# Editing a minibinder against a RelE/ParE family toxin

Our target is a RelE/ParE family toxin from a type II toxin-antitoxin system of Methylosinus. The site is mostly helical, with some strand and loop alongside, and it mixes leucines and alanines with charged side chains. Nothing here is measured in an assay: structures and effects on binding are all computed.

Here is the target: MRKLVYRLAANRDLKDIADFIGETSGDLDAGLAVADRFRAQCAKLAASPILLGRPREELSPGLRGYLFRDYIIFFRCTDERLEIVNILHSRRDLAATLDSSDGSP

And here is our 70-residue starting binder: SNFFSGFMLAVLRDYINNFKGIIDAIENGEDEDENLDESDYQEAKSFHREAVRAYKRREKEEAEEEEESQ

Here is the predicted structure of the unmutated complex.
Amino acid sequence: MRKLVYRLAANRDLKDIADFIGETSGDLDAGLAVADRFRAQCAKLAASPILLGRPREELSPGLRGYLFRDYIIFFRCTDERLEIVNILHSRRDLAATLDSSDGSP
Amino acid sequence: SNFFSGFMLAVLRDYINNFKGIIDAIENGEDEDENLDESDYQEAKSFHREAVRAYKRREKEEAEEEEESQ
């Protein structure tokens, strides 16, 4: 079973999602609950003996995407790990965002 | 700052371990895949610190709740 880890960028994404939901709903606890649901889904991906989601080689070598709650959980399997790369809204410009994972907005 | 305070101990422990892993990777020069800079390093340390603070606070709250239910 692979160890689940989150990139710093994925941790930012989770916080941004919680903040966005909390702000738009007027309920900070709703945003935190959504973050918990994303974490639970990521844990299911890591525990699965079969790699879930769709290959997204066109965005980055080895990248996979799993659609969840209007977001795509982007992840990669490396040696002994399932690494969450980003969690991005499905209607964003994904190519520009994932290309900027090297530090450019 | 309030992001971490709403999570259970098990979730906070996972955050703490994750941020420590990121920090260690940067300090050992093992973060090449993520291309992190000094600003990212300071942010990871800040996240780790906040998660630890939230953990200690939650741990104290749960001990107090257990005493009240005894």

The binder meets the site with two helices and two loops. Each step edits the parent sequence, meaning the best design so far.

## 1. F19N and D40F

Once F19N and D40F are in the sequence, predicted affinity is far lower. In the parent sequence, F19 in helix 1 touches the target's N11, while D40 in helix 2 meets its L8 and forms a salt bridge with its R12. The variant cannot be placed reliably, perhaps because it loses both a nonpolar contact and a charge pair.

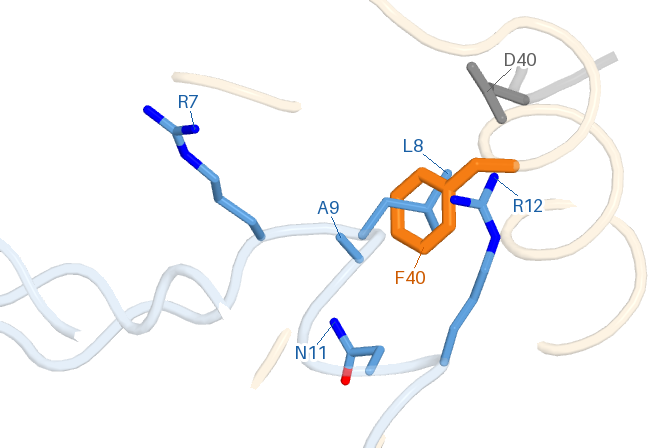
D40F, overlaid on the parent's pose, with the old side chain gray, the new one orange, and target residues including L8 and R12 blue. In every panel, a dashed line is a polar contact in that particular model; the text goes by what most predictions agree on, which may be fewer bonds.

## 2. F47W

F47W, compared with the parent sequence, is predicted to enhance affinity greatly. From helix 2, phenylalanine lies against the target's L8 and K15; tryptophan reaches its L8, N11 and R12. The larger ring probably covers more of this target helix. We carry W47 forward.

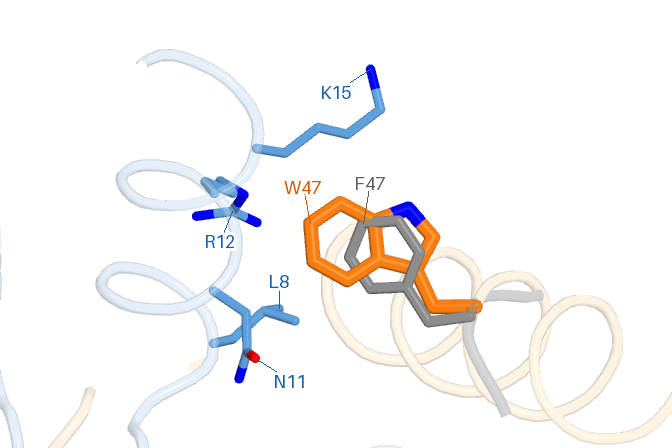
F47W beside target L8, N11, R12 and K15.

## 3. E34N and L36M

We make two edits in the loop between the helices, E34N and L36M, and the computed outcome is a steep decline. N34 still touches target R7 but loses glutamate's hydrogen bond to the target backbone at L8. M36 leans on that leucine, which L36 only grazes. The added contact does not rescue the pair, and either edit could be responsible.

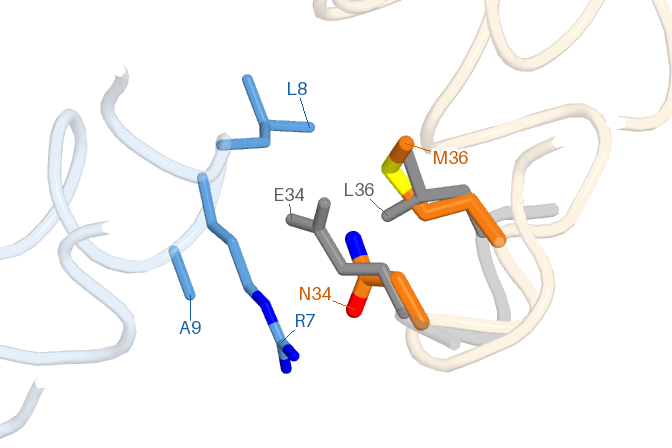
E34N and L36M beside target R7, L8 and A9.

## 4. I22V and L36F

With I22V and L36F in place, affinity is expected to be much lower. Both original residues face target L8, I22 firmly and L36 lightly, and the variant has no dependable pose. Shortening one and enlarging the other may spoil the fit around that leucine.

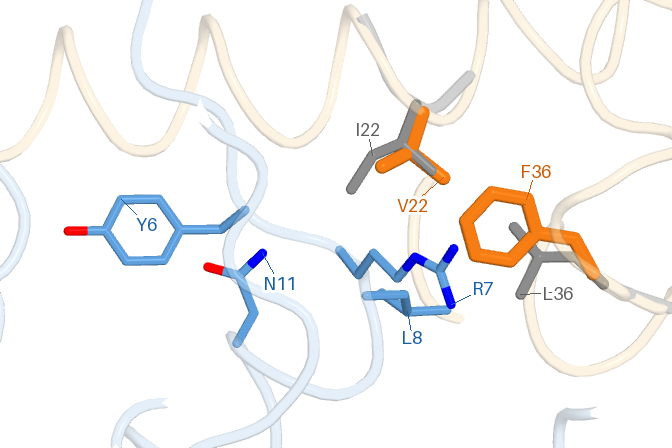
I22V and L36F, overlaid on the parent's pose, near target Y6, R7, L8 and N11.

## 5. V11T and F19L

V11T with F19L is predicted to enhance affinity over the parent sequence. In helix 1, V11 only brushes the target's D36 and R39, whereas T11 settles against R39. Position 19 trades a firm contact with target N11 for light ones with L8 and N11, and the binder's E34 now rests on L8 too. A small polar residue may suit the charged surroundings of position 11, though we cannot divide the credit. We keep both edits.

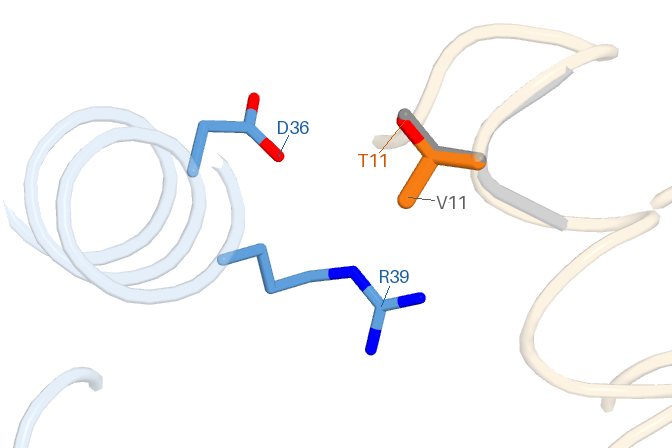
V11T beside target D36 and R39.

## 6. E43I and A44M

Next come E43I and A44M in helix 2, and modelled binding declines sharply. Isoleucine cannot keep E43's salt bridge to target R12, and methionine adds bulk where A44 just reaches target L8. Either might hurt, but we have no trustworthy pose to check.

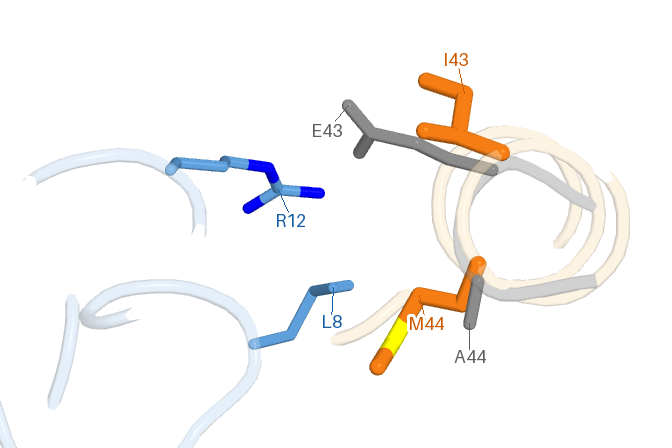
E43I and A44M, overlaid on the parent's pose, near target L8 and R12.

## 7. Y15H and L19E

Once Y15H and L19E enter helix 1, predicted affinity is far lower. H15 keeps tyrosine's contact with target R39 and adds a hydrogen bond, while E19 hydrogen-bonds to target N11. However, the binder's F3 loses target L32, and its E34 loses its hold on target L8. The new polar contacts may come at the expense of the wider fit.

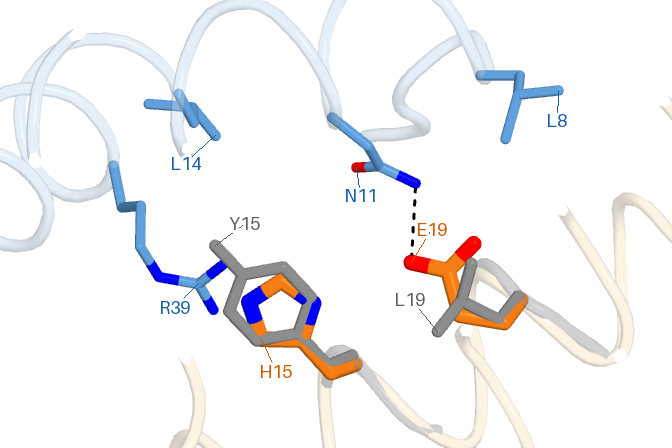
Y15H and L19E beside target L8, N11, L14 and R39.

## 8. N18Q

N18Q is predicted to reduce affinity greatly relative to the parent sequence. N18, in helix 1, sits against target Y6 and hydrogen-bonds to its backbone. Glutamine keeps both contacts and also reaches the target's V5 and L4 backbone. So the contacts do not explain the loss.

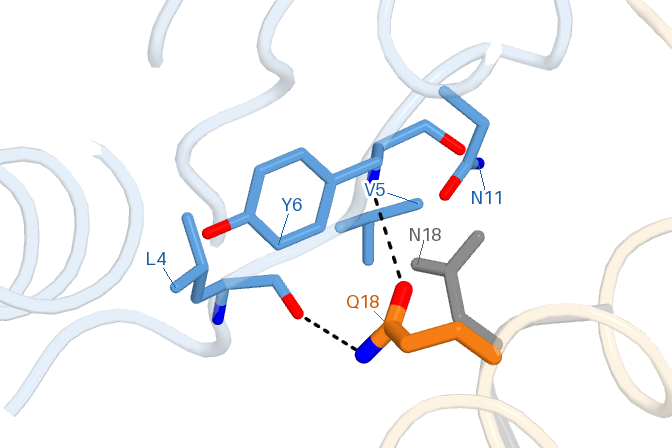
N18Q beside target L4, V5, Y6 and N11.

## 9. W47M and A63E

Now we introduce W47M and A63E, and the computed result is a large decline. W47 at this point spans the target's N11, R12 and K15; methionine retains only N11. Position 63 makes no lasting target contact either way, so losing the broad ring is the likelier cause.

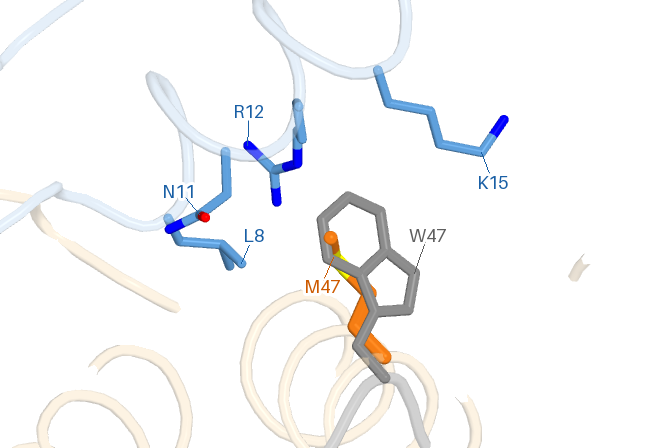
W47M beside target L8, N11, R12 and K15.

## 10. F7L and N18Q

With F7L and N18Q in the sequence, expected affinity is much lower. In the opening loop, F7 lies across the target's L32 and D36, while leucine merely skims L32. Q18 again reaches the backbone of target L4. Since N18Q fares badly alone, we cannot tell what F7L adds.

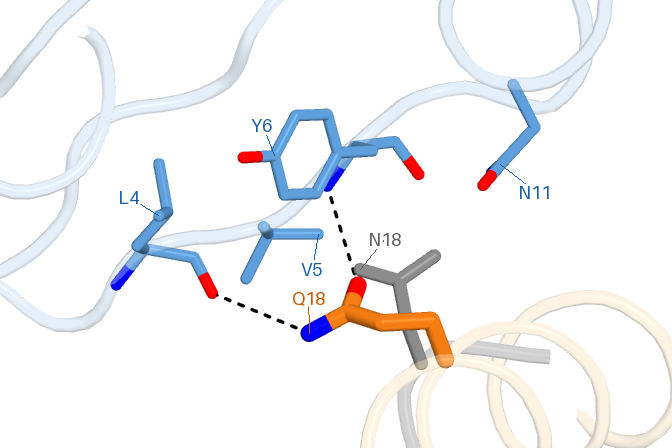
N18Q near target L4, V5, Y6 and N11.

## 11. E34D and E43S

E34D with E43S is predicted to reduce affinity steeply. In the parent sequence, E34 hydrogen-bonds to the target backbone at L8 and A9, and E43 pairs with target R12. The shorter replacements may fail to reach these partners, although the variant's placement is too uncertain to show it.

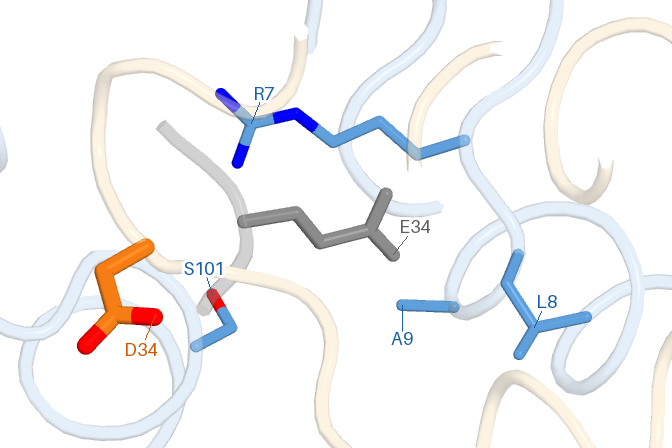
E34D, overlaid on the parent's pose, near target R7, L8 and A9.

## 12. F3Y and E43Q

This step makes F3Y and E43Q, and the modelled outcome is an improvement. In the opening loop, Y3 keeps phenylalanine's contacts with the target's K15, A18 and L32. Q43 replaces the salt bridge to target R12 with a hydrogen bond, and the binder's W47 regains target L8. Position 43 apparently needs no charge, though neither edit is isolated. Both go forward.

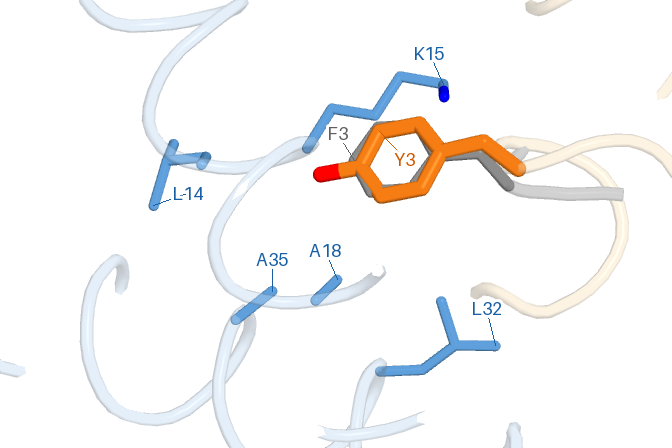
F3Y beside target K15, A18 and L32.

## 13. D14S and A44V

Once D14S and A44V are in, predicted affinity is far lower, and no reliable pose emerges. In the parent sequence, D14 makes only slight contact with target R39, as does A44 with target L8. Such light contacts explain little; lost charge attraction or added bulk are both possible.

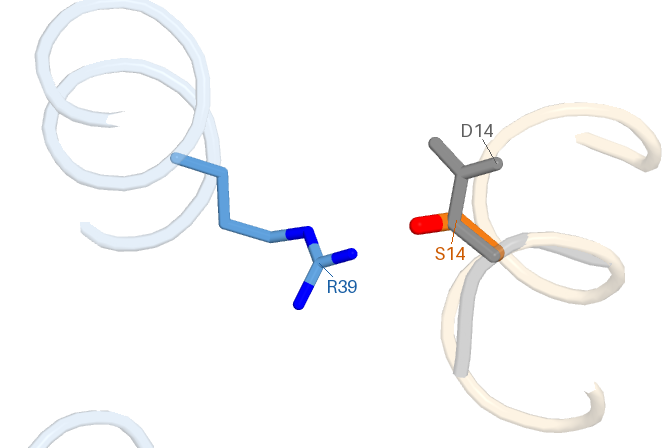
D14S, overlaid on the parent's pose, near target R39.

## 14. E34M and D40Q

Compared with the parent sequence, E34M with D40Q is predicted to weaken binding greatly. Methionine's side chain cannot make E34's hydrogen bonds to the target backbone, and glutamine cannot make D40's salt bridge to target R12. These are plausible costs, but the variant has no convincing pose.

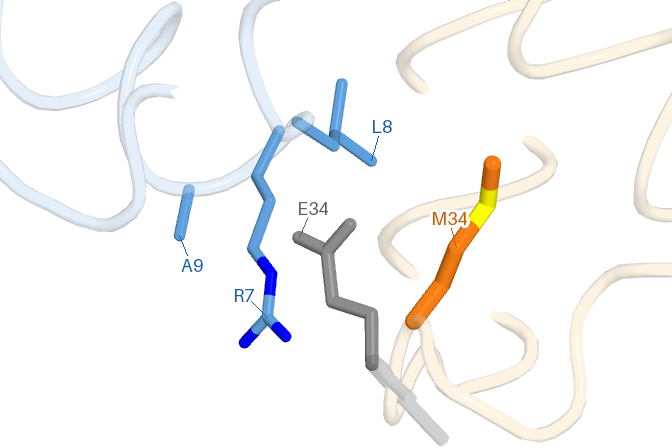
E34M, overlaid on the parent's pose, near target R7, L8 and A9.

## 15. Y3F and F7L

We edit the opening loop with Y3F and F7L, and computed binding falls sharply. Position 3 keeps its partners. F7 covers the target's L32, A35 and D36, whereas leucine hardly reaches L32. That points toward the lost ring, although tyrosine's hydroxyl may matter too.

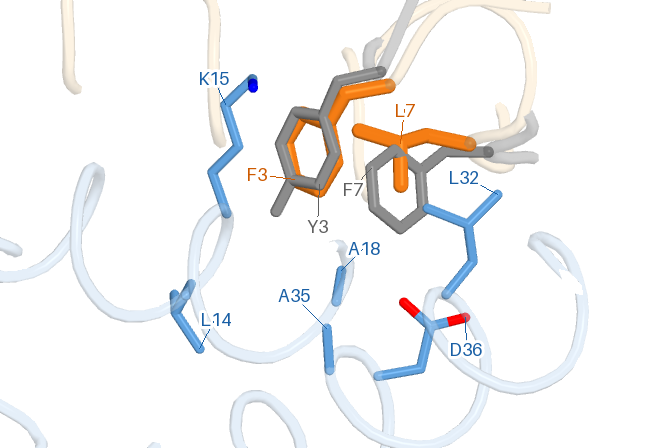
Y3F and F7L beside target K15, A18, L32, A35 and D36.

## 16. E34Q and Q43E

With E34Q and Q43E in place, predicted affinity is about unchanged. Q34 keeps target R7 but loses the backbone hydrogen bonds, and the binder's L36 and W47 slip off target L8. E43 restores the salt bridge to target R12, which may compensate. The parent sequence stays.

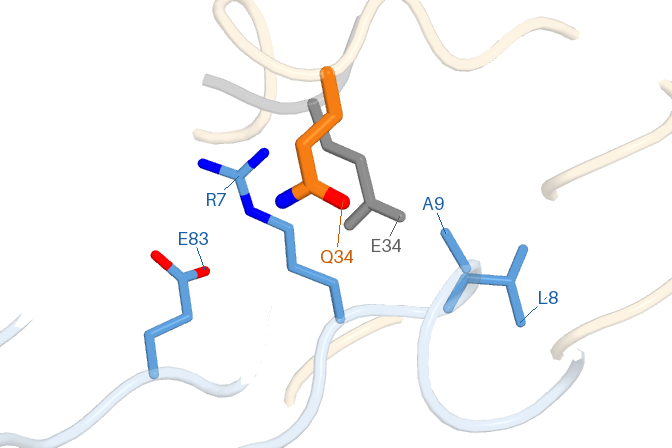
E34Q beside target R7, L8, A9 and E83.

## 17. S1W and Y15T

S1W with Y15T is predicted to reduce affinity. W1 finds target K15, where serine has no stable partner, but T15 gives up tyrosine's contact with target R39. The binder's Y3 and F7 now engage that arginine, and F7 leaves target D36. The new contacts seem not to repay the losses.

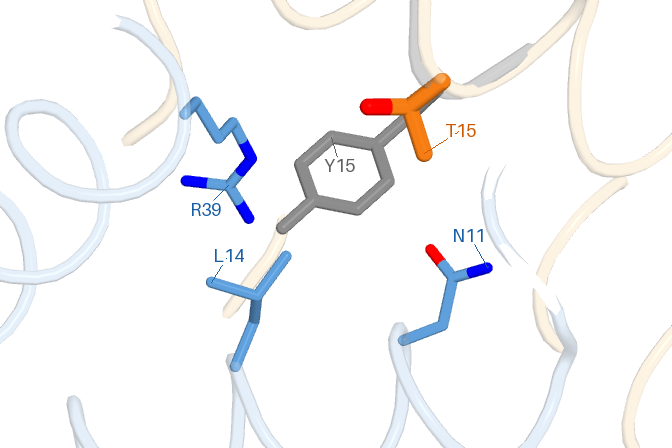
Y15T near target N11, L14 and R39.

## What this target wants

The best design comes from step 12. It carries F3Y, V11T, F19L, E43Q and F47W, and is predicted to bind far better than the start, with a confidently modelled interface.

Here is its sequence: SNYFSGFMLATLRDYINNLKGIIDAIENGEDEDENLDESDYQQAKSWHREAVRAYKRREKEEAEEEEESQ

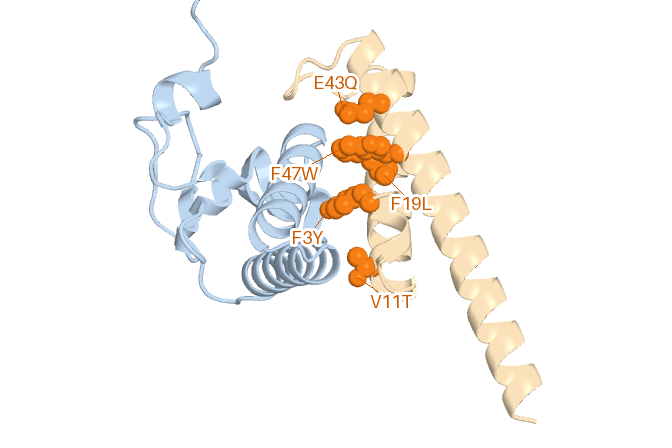
The final complex, with the target pale blue, the binder pale orange, and side chains that differ from the start as orange spheres.

The predictions favor broad aromatic side chains on the binder. The clearest case is W47, over the target's L8, N11, R12 and K15. Paired edits also support Y3 and F7 around target L32, and Y15 with a small T11 against target R39.

Around target L8, they favor keeping the binder's nonpolar L19, I22 and L36 and its small A44. The preferred polar contacts are N18 to the backbone of target Y6, and D40 plus glutamine or glutamate at 43 to target R12. The binder's E34 meets the target backbone at L8 and A9, though glutamine is tolerated there alongside E43.

They argue against lengthening the binder's N18 and, less cleanly, against removing its rings or its acids at 14 and 40. Extra hydrogen bonds alone are no reason to expect tighter binding.